Side-chain requirements of a minibinder for uroporphyrinogen-III synthase

A surface rich in polar loops is difficult to bind, because every group stripped of water needs a new partner. The chosen site on Haliscomenobacter uroporphyrinogen-III synthase posed this problem, mixing arginines, acidic residues and exposed backbone with scattered nonpolar patches. All complex structures described here were predicted, and effects on binding were computed from them rather than measured.

The target sequence was: MTIFISRQLSPDSPFYHLLPADKVKIIGESLVAFEVLEFGTLPEVDWCFFSSRNAVHFFFQGLKAAGLNLPSAVKLAVLGDGTAKALKQQGHVADFAGNGDPQTVGEAFGIVAAGQSVLFPRAAQSRESIQKILADAVTIFDLVVYNNVPRKDFVLPAADVLVFTSPLNAQAYFSCYPQQDGQTTVAIGQTTLQALTELGIKNVHTAATPTEEVLAEICKSQLAI

The 89-residue starting binder was: MSLVEKALLEIFKAYGEEFDIDPIENAPSNLIVFDEEDQQYYTLVSAKLSDDGKTVKITFESDDGESEEETFSREEIEKKIEEVAKKYR

This is the structural model for those sequences.
């Protein structure tokens, strides 16, 4: 039995502990990658607000690539501690640091930055949760700095069981390979199940809990069939 | 939903109302959370109560191997657990 899972597995993954190594071949590989999106200029703003670690990383990478510097007058805000750490790794300290909760942070920051302009570096597909909370308090300038896209460079062997950890991974796989007769598909959760349904994929099992343990147990159940 | 709220939801589903943040010596094995703001997967590593019992540190690891930590007051995390529990009653 060959199992494909749309993520890189660590050596201590439940996939290696719960599945018999003499009966199962496991292939773990993400079919998606981050794409840097360049920008040529920055708008004049009072604040730059980071709601994620990746937004920090790709924003400063984009500045360097464009030969730009962040003006010293621009104040920096972060949603939570993880984002603050990412900002510090870029050599900057936040002027406003939230607790990680978009509602609480949005209310507090909305008071601090009321009537001011705010740049929001983000992924192309971000939900913009904090922007929606701040819409009436500040002037919002969105900047898309990266995208999560299907890879074009993968070649995968035939598999008896397919495990998908995101909608985009499922879409990437089936854009290259048709579903095979007798092939079982496993979705990590409801949004991945919905994507598989929209692709016309049948015989789909959905994990009740999004863990490698539950995914591996579903795969184990297919050994008896 | 924030990354922390998604993780708390999955912990609540797994452990119910008896969730005890401090004795979680191992994070729920490979609990995987997708952050739609960051467009990245995170694995919950730990949730630890501080020695004085007043703060909780929640640690995630991204698929690219980076660690992220979020720190909350005990009161903040208890409020979040209550909010999550309301959604699943």
């Amino acid at each position: 039995m060959t199992i494909f899972i749309s993520r890189q597995l660590s050596p201590d993954s439940p996939f290696y502990h719960l599945l018999p190594a003499d009966k199962v071949k496991i292939i773990g590989e993400s079919l998606v990658a981050f794409e840097v999106l360049e920008f040529g200029t920055l708008p004049e703003v009072d604040w730059c607000f980071f709601s994620s670690r990746n937004a920090v990383h790709f924003f400063f990478q984009g500045l360097k690539a464009a030969g730009l510097n962040l003006p010293s007058a621009v104040k920096l805000a972060v949603l939570g501690d993880g984002t603050a750490k990412a900002l510090k790794q870029q050599g900057h300290v936040a002027d406003f640091a939230g607790n990680g909760d978009p509602q609480t942070v949005g209310e507090a920051f909305g008071i601090v930055a009321a009537g001011q302009s705010v740049l929001f570096p983000r992924a192309a597909q971000s939900r913009e949760s904090i922007q929606k909370i701040l819409a009436d308090a500040v002037t919002i300038f969105d900047l898309v700095v990266y995208n999560n896209v299907p890879r074009k460079d993968f070649v995968l062997p035939a598999a008896d069981v397919l495990v998908f950890t995101s909608p985009l991974n499922a879409q990437a796989y089936f854009s290259c390979y048709p579903q095979q007769d007798g092939q079982t598909t496993v979705a990590i959760g409801q949004t991945t199940l919905q994507a598989l349904t929209e692709l016309g994929i049948k015989n789909v099992h959905t994990a009740a809990t999004p863990t490698e343990e539950v995914l591996a147990e579903i795969c184990k159940s297919q050994l008896a069939i | 939903m924030s990354l922390v709220e998604k993780a708390l939801l999955e912990i609540f589903k797994a452990y119910g109302e008896e969730f005890d943040i401090d004795p979680i010596e191992n994070a729920p094995s490979n609990l995987i959370v997708f952050d739609e703001e960051d467009q990245q997967y995170y694995t919950l590593v730990s949730a630890k109560l501080s020695d004085d019992g007043k703060t909780v540190k929640i640690t995630f690891e991204s698929d690219d191997g980076e660690s992220e930590e979020e720190t909350f007051s005990r009161e903040e995390i208890e409020k979040k657990i209550e909010e999550v529990a309301k959604k699943y009653r």

The binder's first two strands and their connecting loop ran from the target's Pro210 past Arg7 to its Gln125–Ser129 segment, while the end of the third strand and the start of the fourth faced the target's Arg53. Each round edited the reference, meaning the best design so far, and was compared with it. Edited positions always belong to the binder.

In round 1, Glu10→Val/Leu31→Ala was predicted to be harmful. Both original residues, in the first helix and first strand respectively, had rested against the target's Pro210, and Leu31 also against Thr211. Smaller side chains may have left that patch uncovered, but the new complex could not be placed reliably.

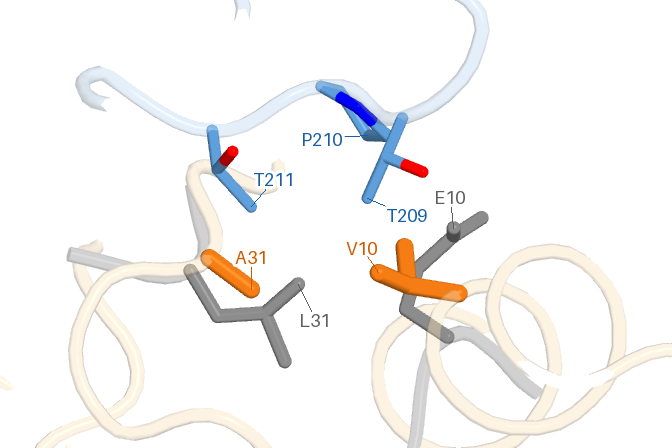
Glu10→Val/Leu31→Ala near Thr209, Pro210 and Thr211, with old side chains in gray, new ones in orange and target residues in blue. Only one of the repeated predictions is pictured each time, with dashes for its possible hydrogen bonds; the text goes by what most predictions agree on, which may be fewer bonds.

Round 2 tested Asn30→Ala, and predicted affinity decreased. This first-strand asparagine had only grazed the target's Pro14 and Pro210–Glu212. Such marginal contacts did not explain the loss, and the variant's pose was again uncertain.

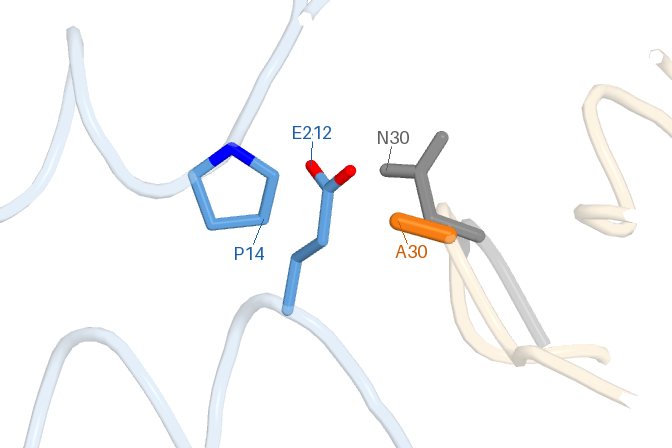
Asn30→Ala beside the target's Pro14 and Glu212.

With Asp22→Glu/Glu37→Asp in round 3, predicted affinity increased, and the pair entered the reference. Position 22, in the second helix, had no lasting target contact in either form. In the loop, Glu37 had hydrogen-bonded only to the target's Ser129, whereas Asp37 also engaged Ser126 and the backbone of Arg127 and Glu128. The shorter carboxylate probably fitted this polar pocket better, although the binder's Asp38 lost hydrogen bonds and the edits were not tested separately.

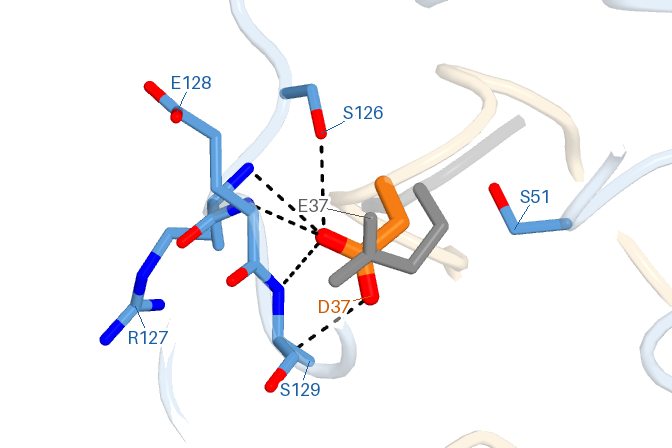
Glu37→Asp with the target's Ser51 and Ser126–Ser129.

Round 4 introduced Asp63→Glu/Glu69→Ser, which was predicted to bind better and was kept. Loop residue 63 gave up a salt bridge to the target's Arg7, and position 69 remained at the fringe of the target's Asp81. The binder's Glu36 gained a backbone hydrogen bond to the target's Arg127. Removing a negative charge near Asp81 may have helped, but the contacts offered no clear explanation.

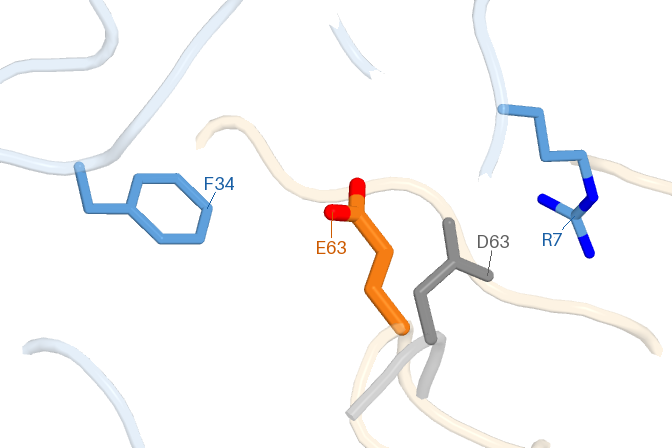
Asp63→Glu near the target's Arg7 and Phe34.

In round 5, Leu31→Met/Asp38→Glu gave a much lower predicted affinity. Residue 31 shifted its contact from the target's Pro210 to Thr211, while Glu38 retained the loop's contacts with Ser52 and Tyr146 and added Asn54. Uncovering Pro210 would agree with round 1, though neither round isolated position 31.

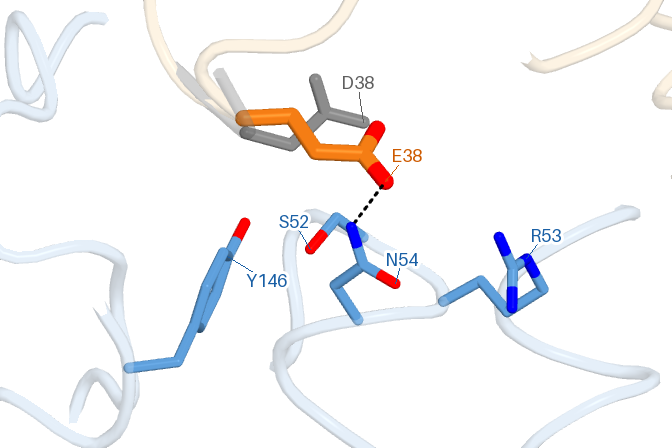
Asp38→Glu among the target's Ser52, Arg53, Asn54 and Tyr146.

The round 6 edits, Glu68→Asp/Glu70→Val in the fourth strand, were predicted to be helpful and were carried forward. Residue 68 exchanged a salt bridge with the target's Arg53 for a hydrogen bond to the Gly82 backbone, despite approaching the like-charged Asp81. Residue 70 moved from the target's Asn99 and Gly100 to Gly100 and Asp101, and the binder's Thr71 gained a hydrogen bond to Asn99. Valine favors strands and carries no charge, so it plausibly suited this acidic neighborhood.

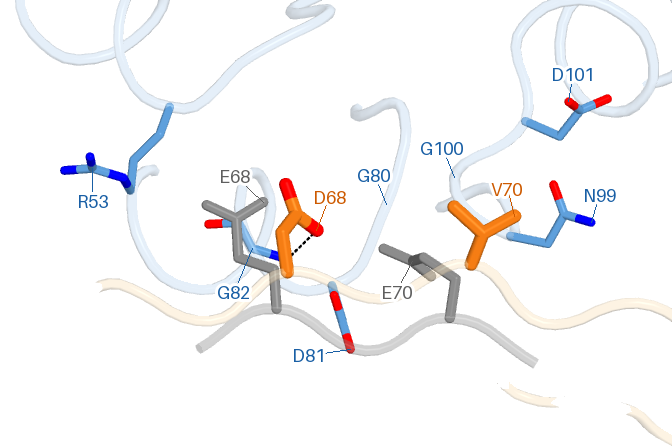
Glu68→Asp/Glu70→Val with the target's Arg53, Gly80–Gly82 and Asn99–Asp101.

Ser62→Trp, in round 7, was predicted to bind worse. The third-strand serine had scarcely reached the target's Arg53. Tryptophan lay against it, but the binder's Glu66 lost its own contact there, suggesting that the ring displaced a neighbor.

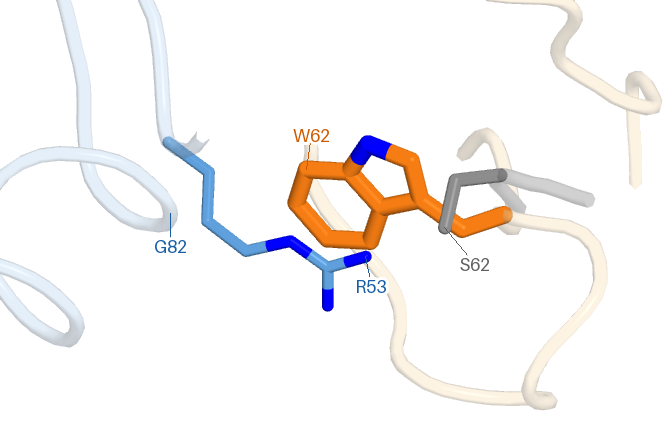
Ser62→Trp near the target's Arg53 and Gly82.

Round 8 made the edit Asn30→Gly, which was predicted to be harmless but was not adopted. Asn30 had by then acquired a hydrogen bond to the target's Glu213, and glycine's lack of it appeared to cost little. Why alanine had fared worse in the starting design remained unclear.

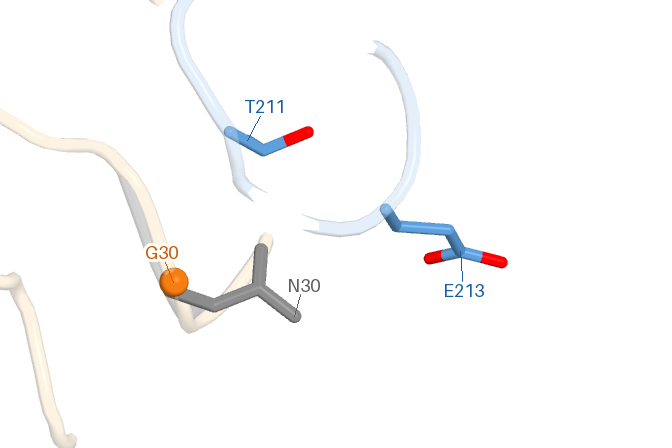
Asn30→Gly beside the target's Thr211 and Glu213.

For Glu36→Ser/Glu63→Tyr in round 9, predicted affinity fell sharply. Ser36 preserved the loop's backbone hydrogen bond and side-chain contact with the target's Arg127, but could not form the salt bridge. Position 63 was peripheral with either residue, and the binder's contacts with the target's Pro102 and Pro210 disappeared. The missing charge was a plausible, unisolated cause.

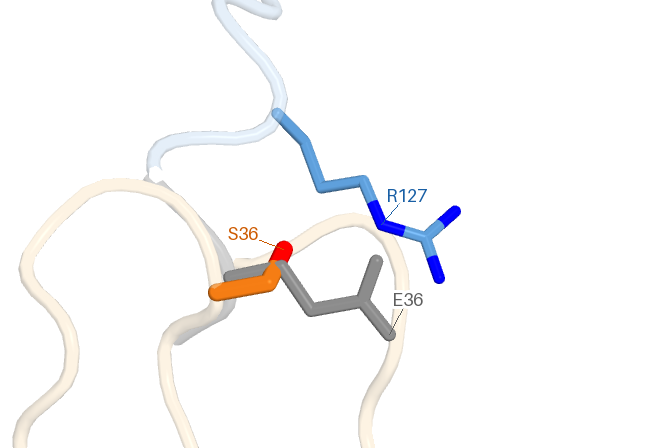
Glu36→Ser next to the target's Arg127.

Round 10 combined Glu36→Met/Tyr41→His, and predicted affinity was lower. In the second strand, histidine reproduced tyrosine's hydrogen bond to the target's Thr165 backbone and its contact with Ser166. Methionine still lay along Arg127 without pairing with its charge, which again pointed to position 36.

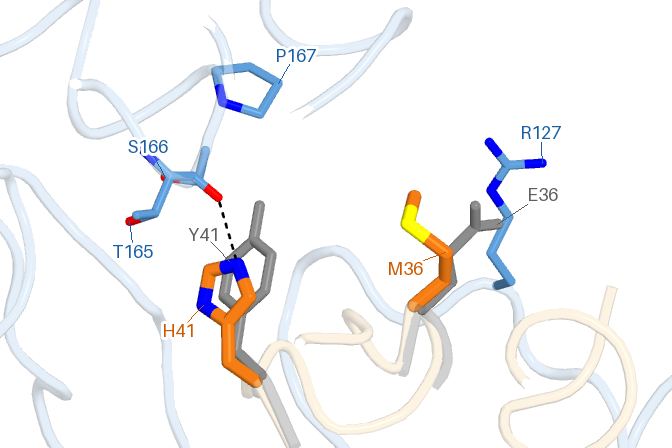
Glu36→Met/Tyr41→His with the target's Arg127 and Thr165–Pro167.

In round 11, Asp37→Gln/Gln40→Leu was predicted to be very harmful, and no dependable pose emerged. Asp37 had hydrogen-bonded along the target's Ser126–Ser129, and Gln40 had leaned on Phe34. A longer, neutral amide would probably suit the backbone NH groups less well, although leucine may have shared the blame.

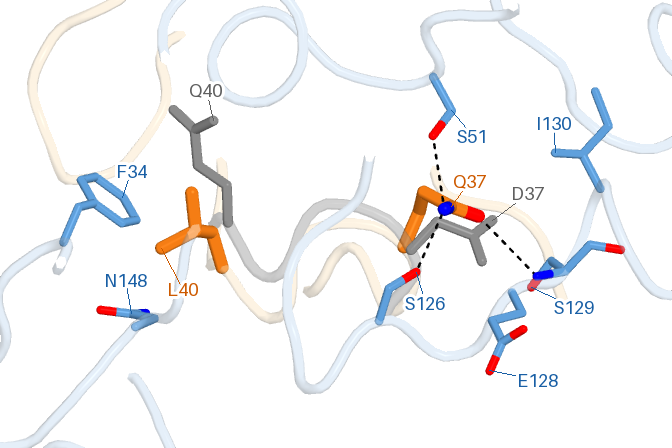
Asp37→Gln/Gln40→Leu near the target's Phe34, Ser126, Glu128 and Ser129.

Round 12 brought Gln39→Gly/Asp64→Gln, which was predicted to bind far worse. Gln39, in the second strand, had covered the target's Ala123 and Gln125 and hydrogen-bonded to the latter's backbone; glycine did neither. Loop residue 64, previously without a stable partner, now met the target's Val32–Phe34 and Asn148. The whole pose had shifted, so these new contacts may have reflected a poorer placement.

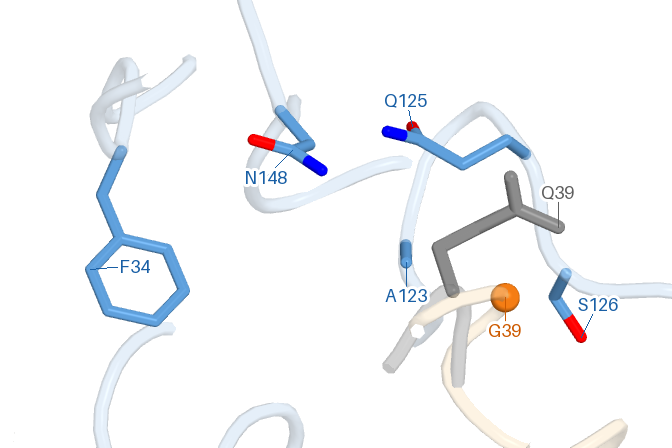
Gln39→Gly with the target's Phe34, Ala123, Gln125, Ser126 and Asn148.

Ile32→Leu/Thr71→Ile left predicted affinity essentially unchanged in round 13, and the reference stood. Leu32 lost the target's Thr211 but still contacted Arg7 and Ile188. Both positions kept their backbone hydrogen bonds, to Pro210 and Asn99 respectively, which probably explained the tolerance, since such bonds need no particular side chain.

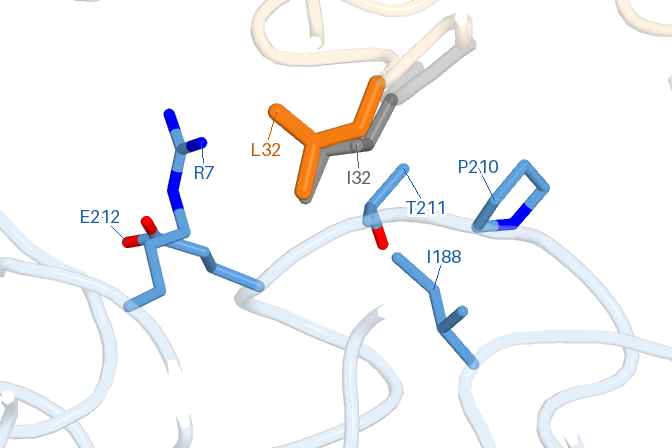
Ile32→Leu among the target's Arg7, Ile188 and Pro210–Glu212.

In round 14, Glu36→Val alone greatly decreased predicted affinity. Valine touched the target's Arg127 but made neither the salt bridge nor the backbone hydrogen bond, and the binder's Asp37 lost bonds to Ser126 and Ser129. Besides removing the charge, the β-branched residue may have distorted the loop.

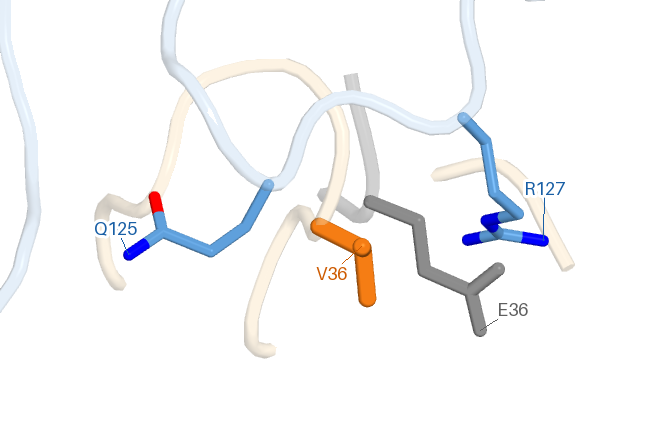
Glu36→Val beside the target's Gln125 and Arg127.

Round 15 examined Gln39→Gly by itself, and the edit was predicted to be harmful. Glycine's backbone hydrogen-bonded to the target's Asn148, but the contacts with Ala123 and Gln125 were gone. The glutamine thus appeared useful in its own right, and the larger loss in round 12 suggested an added cost from Asp64→Gln.

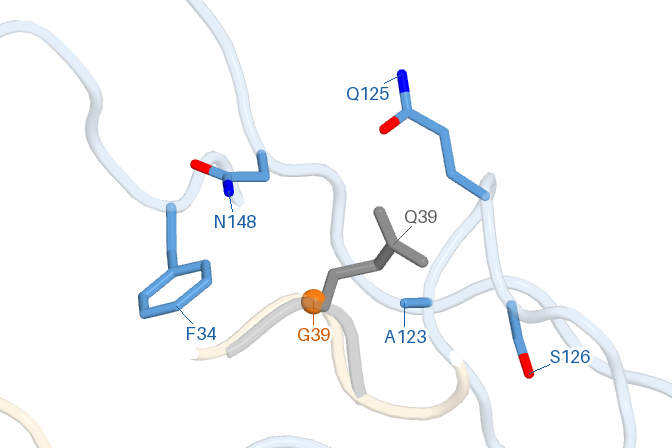
Gln39→Gly alone, with the target's Phe34, Ala123, Gln125, Ser126 and Asn148.

With Glu36→Leu/Gln40→Met in round 16, predicted affinity was far lower. Met40 lay on the target's Phe34 as glutamine had, and Leu36 kept every interaction with Arg127 except the salt bridge. Loss of that charge pair was common to all replacements tried at position 36, making it the simplest explanation.

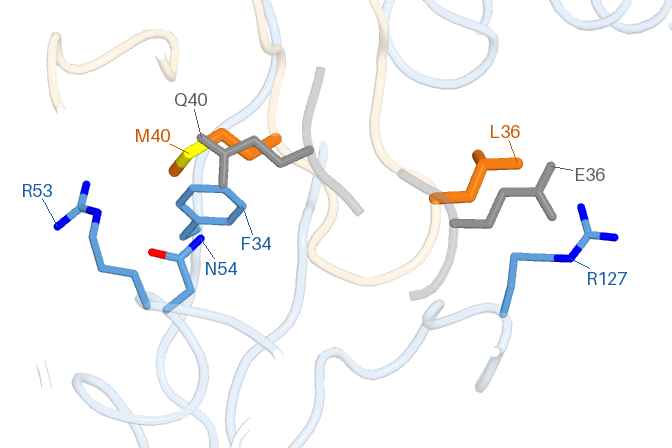
Glu36→Leu/Gln40→Met near the target's Phe34, Arg53, Asn54 and Arg127.

Round 17 tested Glu66→Trp, which was predicted to bind better and became the reference. The fourth-strand glutamate had touched only the target's Arg53. Tryptophan extended across to Lys85, Ala86 and Gln89 on a target helix and hydrogen-bonded to the Gly82 backbone. Its broad ring and NH donor apparently suited a surface formed by alanine and the aliphatic stems of polar side chains.

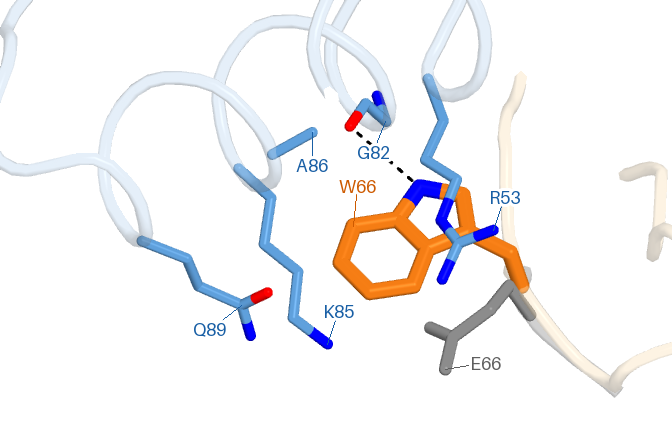
Glu66→Trp with the target's Arg53, Gly82, Lys85, Ala86 and Gln89.

In round 18, Ser29→Pro/Asn30→Gly was predicted to be neutral and was not retained. Loop residue 29 lost a faint contact with the target's Thr211, and residue 30 its hydrogen bond to Glu213. As in round 8, this edge of the interface seemed to contribute little.

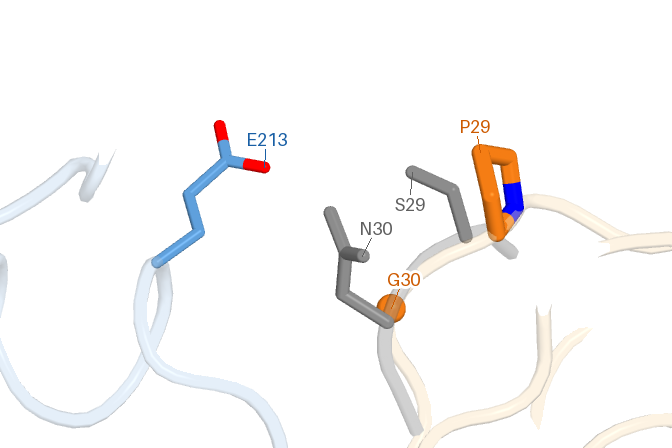
Ser29→Pro/Asn30→Gly near the target's Glu213.

The best design was that of round 17, carrying Asp22→Glu/Glu37→Asp/Asp63→Glu/Glu66→Trp/Glu68→Asp/Glu69→Ser/Glu70→Val. It was predicted to bind far better than the starting design, with a confidently modelled interface.

Its sequence was: MSLVEKALLEIFKAYGEEFDIEPIENAPSNLIVFDEDDQQYYTLVSAKLSDDGKTVKITFESEDGWSDSVTFSREEIEKKIEEVAKKYR

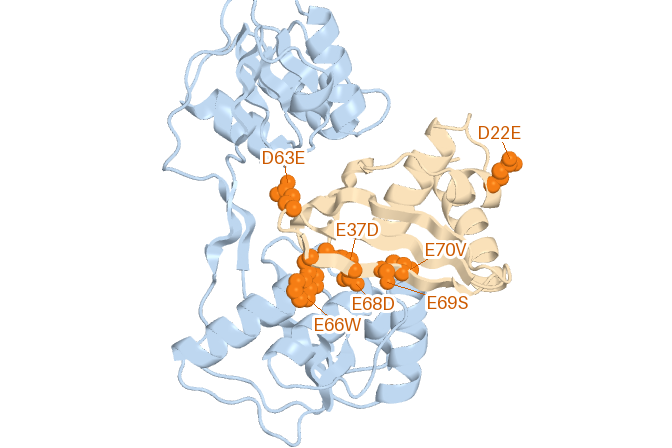
The final complex, with the target in pale blue, the binder in pale orange and side chains that differ from the start as orange spheres.

The predictions favored an acidic binder loop against the target's Ser126–Ser129, with glutamate at 36 beside Arg127, although their salt bridge was absent from the final model, and aspartate at 37 facing the backbone. Glutamine at 39 was preferred to glycine over the target's Ala123 and Gln125, and tryptophan at 66 to glutamate against its Gly82–Gln89 helix. Paired edits gave more tentative support to leucine at 31 on the target's Pro210, aspartate at 68, and small uncharged residues at 69 and 70 near its Asp81 and Asp101. Positions 32 and 71 supplied backbone hydrogen bonds and tolerated aliphatic replacements. The changes to avoid, on these predictions, were neutralizing position 36, removing the side chain at 39, placing alanine at 30 and crowding the target's Arg53 with tryptophan at 62.